Editing an antibody Fv against ZapC

A leucine on a loop of ZapC, a cell division protein from Idiomarina loihiensis, sits ringed by side chains of the starting antibody. Beside it, the target offers a partly hydrophobic strand, a helix face and several acidic loop residues. VH covers the loops and strand and reaches the helix, while VL lies mainly along the helix.

Target sequence: MESESHWLWLFNTESGKLSVKLSDTDVFDTPYKPSQLVNIHFNEQMMDIEDATTFQIVSETLEAYPADKMPCAPQNAALNATAWCRFGRPQMPQSWHFQKSDISEWPLERRLCELNSGFDQGLFLILDTDDEFATCLLLSEGMQLSAIKSLRQYHVIKVTLNRLLPATVDLALSAQSNWGQQLA

Starting design: VH: QVQLVQSGAEVKKPGASVKLSCKASGYTFTEYYINWVRQAPGKGLEWIARIKPSKGRTYYNEKFQGRATLTADKSTSTAYMQLSSLRSEDTAVYFCARDTPAWWLHGWFDYWGQGTTVTVSS VL: DIVMTQSPSSLSASVGDRVTITCQASSGISSVVAWYQQKPGKAPKALIYSASTLYSGVPDRFTGSGSGTDFTLTISSLQPEDFADYFCQQHTSSPYTFGGGTKVEIK

Predicted complex (target, then binder):
């Protein structure tokens, strides 16, 4: 039995947030409250095989990047990503916070992006995309969106594809890509 | 029960085009990608392209860019692939296949159609 | 394109044998590999995805392992219905690519 197969979804009684019980003494809190979530009719619930597999793949994807280029621990990002993929409430897009790009298509394999609010530019993990939108989880420690609004690390925002920018870490690893020229 | 039912065998001459169909049932057609994969006689599998039926977004293997065209009809839950400028090396069984429901886990195919044989001969 | 090199191209085995098939990727693909079974004249059937996750309804005698570039499909006790062709596939990036296949034949 793998350790991930023993992990439990629950709600932290002090914070009210969705959490993962990793062991008898170790609980990981997500930033997500019930108002942001769906399908939460449980006290404790085992992670299923799909949850465990998602956690594994997200972790491995982020671990492939140099640690000094990432603003987060890969495992923490993966736990939050898995939680949102499983329980996140569908969101209304909030694209107006972000500057437009020339992007009309986004490769499904590109898992990281950046968004530029005009105040700040943050690194995001893409949790899901459809034909029009991307659901993005903030990896940077925080991001100012406007004069009065900010987005905190691991919080999720939905935007149209034409707000996505290639992540700087991906551009550095792909010296021969024409993608960066198209966006400059 | 998920099913993908493909159109019947085709015999074509070089230079012609073929349009294959794949009718889906047992799931929400617009939520999943449909992929096309071919297998030449006695050969391995080769991915051609994928389409998401909701808006018709397509992704093509470079090898088939300009020759393959994917479309989908949401009202009949049917995906189509047209392959033009056929050559003898296009002789193969063509499969449609459904992608997984989980975006982070996508790119593998949980349900496959029965295949359509396309024979290109002079 | 990521090349998937599969070996052996064929093998002969008896019912009850332990069978091992390997697949090597030309570049790192984490654990993003699927395995398929294909019988003559039939479409492939999924066995495993994400290297080791067993697809619903697949017998637990099938196991997948590996990460990075080296992957293995193991059948712990070969059954009569397991004589077939087997393919690996990377599903990390387009174009999705398949191994050349392994024919498992009765001895």
């Amino acid at each position: 039995m793998e350790s991930e197969s023993h992990w439990l979804w629950l709600f932290n009684t002090e914070s009210g947030k969705l959490s993962v019980k990793l062991s008898d003494t170790d609980v990981f809190d997500t930033p997500y409250k019930p108002s942001q979530l769906v399908n939460i009719h449980f006290n404790e619930q085992m992670m299923d095989i799909e949850d465990a597999t998602t956690f594994q793949i997200v972790s491995e994807t982020l671990e492939a990047y140099p640690a000094d280029k990432m603003p987060c621990a890969p495992q923490n990002a993966a736990l939050n990503a898995t939680a949102w993929c499983r329980f996140g409430r569908p969101q209304m897009p909030q694209s107006w916070h972000f500057q437009k790009s020339d992007i009309s298509e986004w490769p499904l394999e590109r898992r990281l992006c950046e968004l530029n609010s005009g105040f700040d530019q943050g690194l995001f993990l893409i949790l899901d995309t459809d034909d029009e939108f991307a659901t993005c989880l903030l990896l940077s420690e925080g991001m100012q969106l406007s004069a009065i609004k900010s987005l905190r690390q691991y919080h999720v925002i939905k935007v149209t594809l034409n707000r996505l920018l290639p992540a700087t870490v991906d551009l550095a690893l792909s010296a021969q890509s024409n993608w960066g020229q198209q966006l400059a | 029960q998920v099913q993908l039912v493909q159109s019947g065998a085709e015999v074509k001459k070089p230079g012609a085009s073929v349009k294959l169909s794949c009718k889906a049932s047992g799931y929400t057609f617009t939520e999943y990608y449909i992929n096309w994969v071919r297998q030449a006689p006695g050969k391995g599998l080769e991915w051609i392209a994928r389409i998401k039926p909701s808006k018709g977004r397509t992704y093509y293997n470079e090898k088939f860019q300009g020759r393959a065209t994917l479309t989908a009809d949401k009202s009949t839950s049917t995906a189509y692939m047209q392959l033009s400028s056929l050559r003898s090396e296009d002789t193969a069984v063509y499969f449609c296949a459904r992608d997984t429901p989980a975006w982070w886990l996508h790119g593998w195919f949980d349900y496959w159609g029965q295949g359509t044989t396309v024979t290109v001969s002079s | 394109d990521i090349v998937m090199t599969q070996s052996p191209s064929s093998l002969s085995a008896s019912v009850g044998d332990r069978v091992t098939i390997t697949c090597q990727a030309s570049s790192g693909i984490s654990s993003v590999v699927a395995w398929y079974q294909q019988k003559p004249g039939k479409a492939p059937k999924a066995l495993i995805y994400s290297a080791s996750t067993l697809y619903s309804g697949v017998p637990d005698r099938f196991t997948g392992s590996g990460s990075g570039t080296d992957f293995t499909l193991t059948i712990s006790s070969l059954q009569p219905e397991d004589f077939a062709d087997y393919f690996c596939q990377q599903h990390t990036s387009s174009p999705y690519t398949f191994g050349g296949g392994t024919k498992v034949e009765i001895k």

Every structure and effect described here comes from computational prediction of the interface, and none is measured. Residues are numbered sequentially along each chain, without an antibody numbering scheme.

1. The first design changes VH Leu105 to His, and the predicted verdict is destabilizing for binding. This CDR-H3 leucine rests against Glu50 and Thr53 of the target helix. The histidine form has no reliable pose, so it is only an inference that a polar ring fits here less well than an aliphatic side chain. Leucine stays.

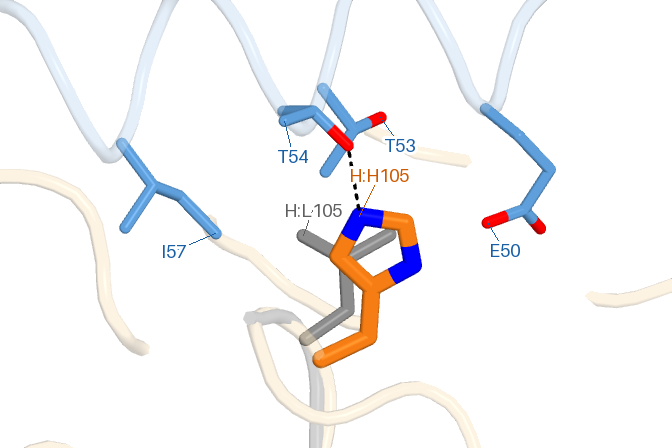
VH Leu105 to His, with the old side chain in gray, the new one in orange, and target Glu50, Thr53, Thr54 and Ile57 in blue. Throughout, dashed lines are the polar contacts of just the one model drawn; some don't hold up in repeat predictions, and the text doesn't count them.

2. Against the target, the VH Lys55 to Arg form is predicted to perform worse than the best design so far. In CDR-H2, the lysine lies against target Asp131 and hydrogen bonds to it through its own backbone. Arginine preserves the charge, but its complex cannot be placed with confidence, leaving the loss unexplained. Lysine is retained.

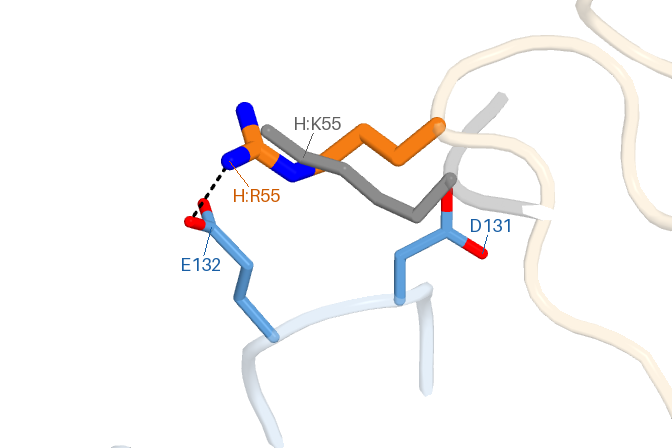
VH Lys55 to Arg, beside target Asp131 and Glu132.

3. With VH Trp103 to Gly, the binder is expected to underperform the best design so far. This CDR-H3 tryptophan spreads across target Leu108, Arg111 and the strand from Ile126 to Thr129. No dependable pose emerges with glycine, which probably leaves that surface uncovered and loosens the loop. The edit is dropped.

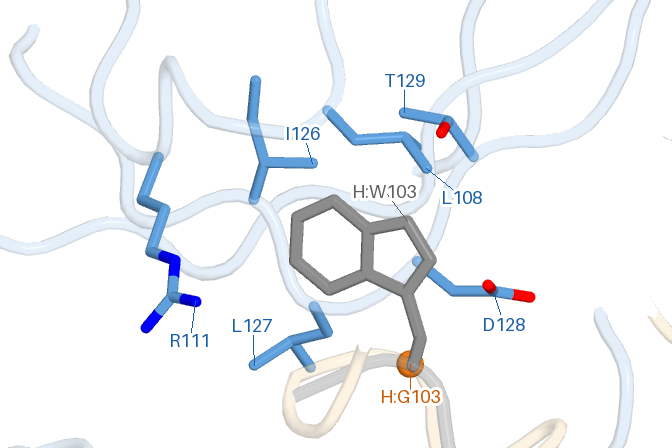
VH Trp103 to Gly, with target Leu108, Arg111 and Ile126 to Thr129.

4. The change is VH Trp103 to Tyr, and the computed verdict is stabilizing for binding. Tyrosine keeps the packing against target Arg111 and the strand, and exchanges packing on target Leu108 for a hydrogen bond to its backbone. Read alongside glycine, this suggests that the position needs a ring, and that the smaller phenol offers a better polar fit. The edit is carried forward.

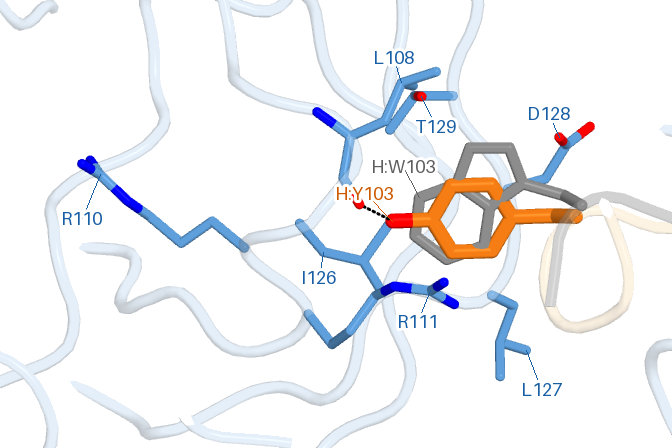
VH Trp103 to Tyr, among target Leu108, Arg110, Arg111 and Ile126 to Thr129.

5. The VH Trp104 to Tyr form is predicted to perform far worse than the best design so far. This CDR-H3 tryptophan bridges the target's helix (Ile57, Val58, Thr61) and strand (Leu125, Leu127), touches target Arg111 and hydrogen bonds to the backbone of target Ile126. Tyrosine yields no trustworthy pose and may be too small to fill this largely hydrophobic space. Tryptophan stays.

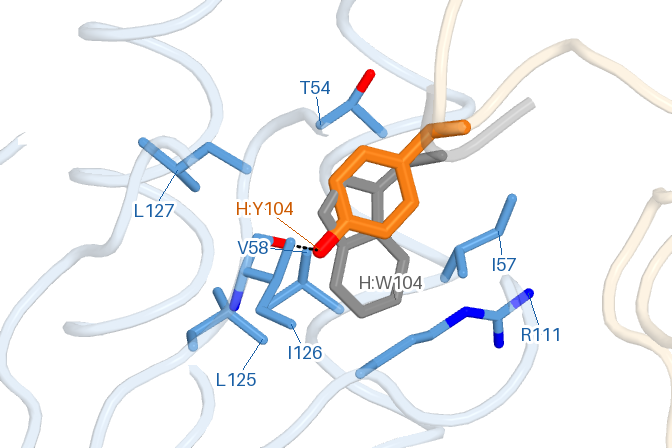
VH Trp104 to Tyr, with target Thr54, Ile57, Val58, Arg111 and Leu125 to Leu127.

6. With VH Arg50 to Tyr and VL Tyr49 to Lys together, the modelled binder underperforms the best design so far. In CDR-H2, the arginine by now only grazes target Leu108, whereas tyrosine packs against it and bonds to its backbone. The VL framework tyrosine brushes target Glu50 and Thr53, while lysine finds no lasting contact. The pose shifts: VH Arg57 gains hydrogen bonds, but VH Tyr103 loses its packing on target Arg111 and Ile126, and VH Trp104 leaves target Thr61. Those losses may outweigh the gains, though neither edit can be blamed alone. Both are dropped.

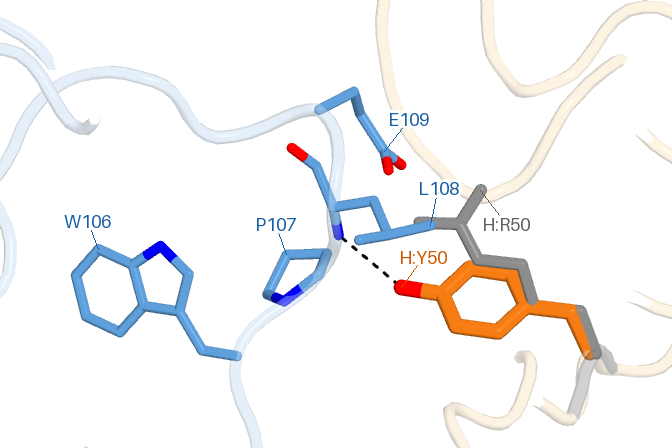
VH Arg50 to Tyr near target Trp106 to Glu109, with the old binder laid onto the new pose.

7. The changes are VH Arg57 to Asn and VL Ser94 to Asn, and the predicted verdict is roughly neutral for binding. The CDR-H2 asparagine still touches target Asp131 but gives up the salt bridge. In CDR-L3, asparagine skims target Glu109 just as serine does. Elsewhere, VH Lys55 gains a salt bridge to target Asp130, VH Trp104 trades target Leu127 for Thr54, and VH His106 leaves target Leu108. Gains and losses seem to cancel, and neither edit is kept.

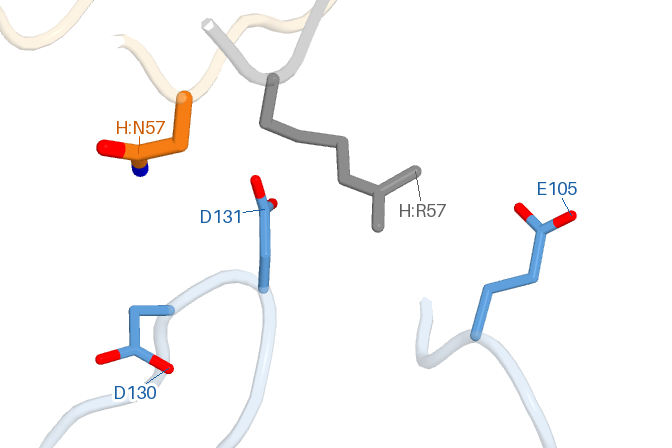
VH Arg57 to Asn, near target Glu105, Asp130 and Asp131.

8. Against the target, the form with VL Thr92 to Gln and VL Ser94 to Met is predicted to perform better than the best design so far. Both original CDR-L3 residues make only glancing contact with target Glu109. Glutamine adds a light touch on target Arg111, and methionine settles against target Leu108. Covering that leucine with a nonpolar side chain is a plausible benefit, but the edits are not tested separately. Both are carried forward.

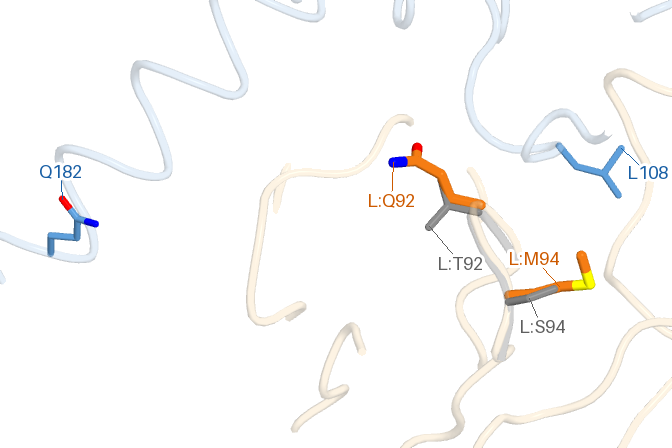
VL Thr92 to Gln and VL Ser94 to Met, with target Leu108 and Gln182.

9. With VL Val32 to Phe, the binder is expected to outperform the best design so far by a wide margin. The CDR-L1 valine meets only target Ile57, while phenylalanine also reaches target Arg111. Nearby, VL Ser30 gains packing and a hydrogen bond at target Thr61, VL Tyr49 settles on target Thr53, and VL Ser50 leaves target Ile57. The ring probably fills spare room, and aromatic faces suit both isoleucine and arginine neighbours. The edit is kept.

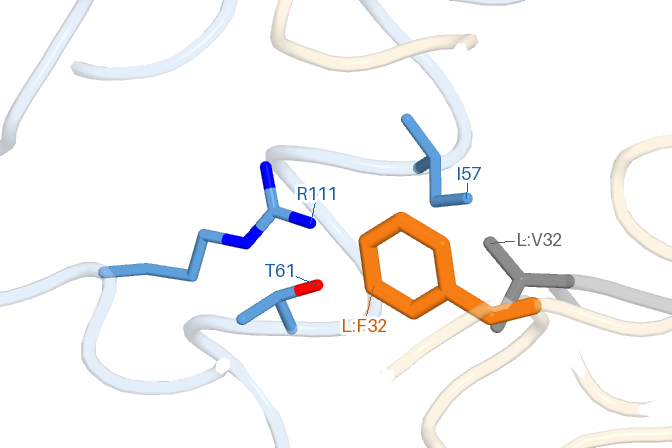
VL Val32 to Phe, with target Ile57, Thr61 and Arg111.

10. The change is VH His106 to Gln, and the computed verdict is probably destabilizing for binding. Either side chain at this CDR-H3 position rests on target Leu108. With glutamine, however, VH Trp104 loses target Leu127 and VL Ser30 loses its bond to the backbone of target Thr61. The histidine ring may help hold other contacts in place, and it stays.

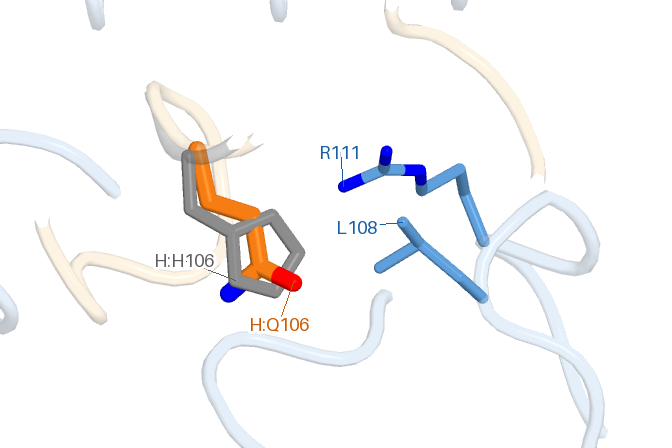
VH His106 to Gln, beside target Leu108 and Arg111.

11. The VL Ser50 to Gln form is predicted to perform far worse than the best design so far. The backbone of this CDR-L2 serine hydrogen bonds to target Gln56. Glutamine instead presses against target Thr53 and Ile57, and VL Ser30 loses its hold on target Thr61. The added bulk appears to disturb how VL sits along the helix. The edit is dropped.

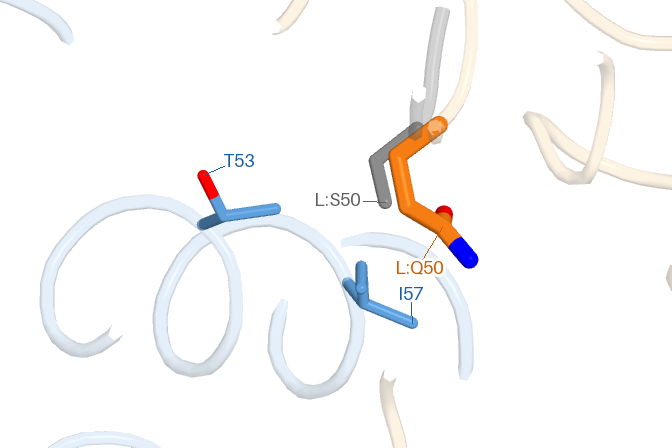
VL Ser50 to Gln, with target Thr53 and Ile57.

12. With VL Ser50 to Asn, the modelled binder falls far below the best design so far. Asparagine touches target Thr53, but the bond to target Gln56 disappears, as do the contacts between VL Ser30 and target Thr61. Since both amides cause the same losses, the position probably has room only for a small residue. Serine remains.

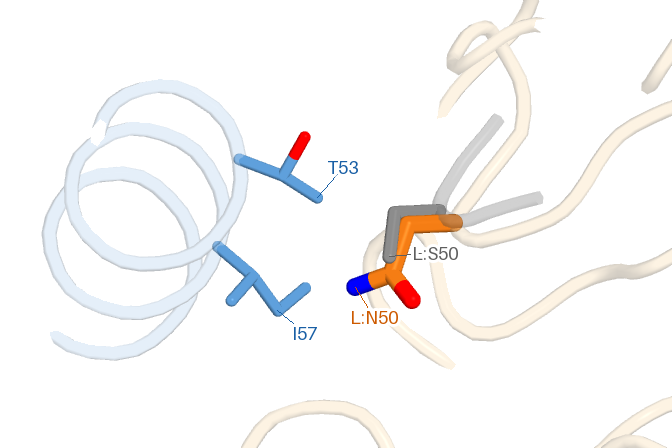
VL Ser50 to Asn, with target Thr53 and Ile57.

13. The change is VL Thr53 to Met, and the predicted verdict is strongly destabilizing for binding. This CDR-L2 threonine lies against the target's Ile49 and Thr53 and hydrogen bonds to the latter. Methionine keeps the packing but loses the bond. VL Ser50 gains contact with target Ile57, while VL Ser30 stops packing against target Thr61. A short side chain with a hydroxyl seems the better match, so threonine stays.

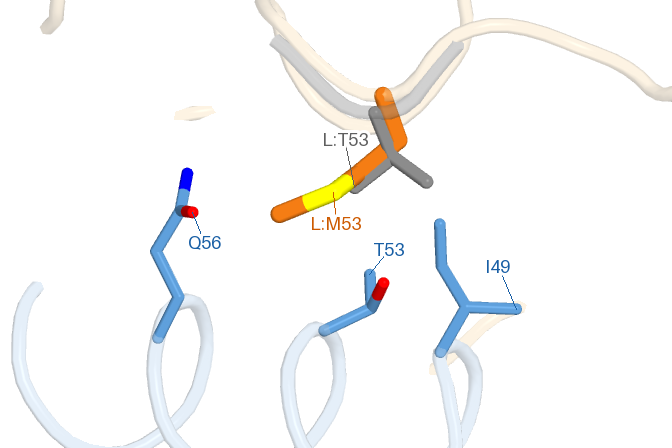
VL Thr53 to Met, with target Ile49, Thr53 and Gln56.

14. Against the target, the VH His106 to Glu form is predicted to perform far worse than the best design so far. Histidine leans on target Leu108, whereas glutamate holds no stable contact and the antibody adopts a different pose. The similarly sized glutamine keeps that contact, which suggests that negative charge is an added burden at this acidic site. The edit is not kept.

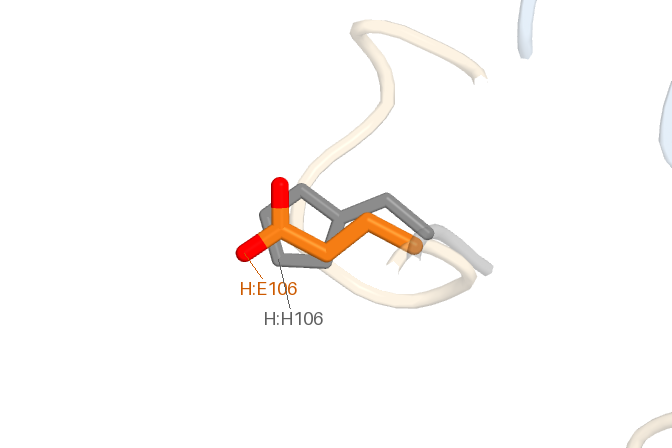
VH His106 to Glu, with the old binder laid onto the new pose and no target residue near enough to draw.

The best design overall combines VH Trp103 to Tyr with VL Val32 to Phe, VL Thr92 to Gln and VL Ser94 to Met. It is predicted to bind far better than the start, and its interface is modelled with confidence.

Final design: VH: QVQLVQSGAEVKKPGASVKLSCKASGYTFTEYYINWVRQAPGKGLEWIARIKPSKGRTYYNEKFQGRATLTADKSTSTAYMQLSSLRSEDTAVYFCARDTPAYWLHGWFDYWGQGTTVTVSS VL: DIVMTQSPSSLSASVGDRVTITCQASSGISSFVAWYQQKPGKAPKALIYSASTLYSGVPDRFTGSGSGTDFTLTISSLQPEDFADYFCQQHQSMPYTFGGGTKVEIK

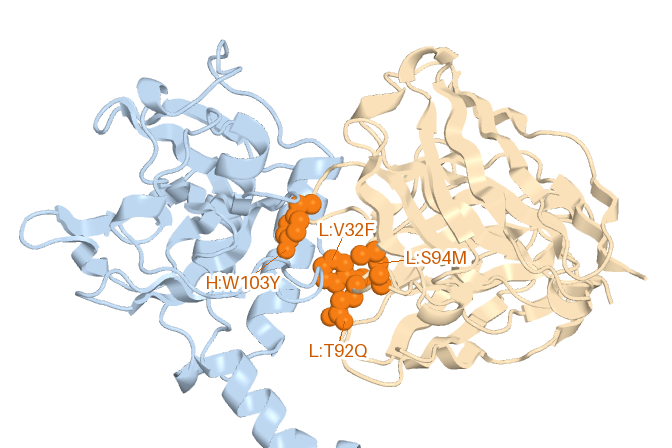
The whole final complex, with the target in pale blue, the binder in pale orange and the side chains that differ from the start as orange spheres.

For this target, the predictions favor an aromatic core around its Arg111. VH Trp104 supplies a large ring between helix and strand, VH Tyr103 covers the strand, and VL Phe32 spans target Ile57 and Arg111. Around that core, they favor aliphatic Leu105, ring-bearing His106 and basic Lys55 in VH. VL Gln92 and Met94 are favored as a pair, although the methionine's contact with target Leu108 does not persist in the final model.

Along the target helix, the predictions favor small hydroxyl-bearing residues at VL Ser50 and VL Thr53, with VL Ser30 left in reach of target Thr61. They argue against longer side chains at VL positions 50 and 53, against removing the ring at VH position 103 or shrinking it at 104, and against an acid at VH position 106. New contacts at the rim appear to be a poor trade when they unsettle the core or the fit along the helix.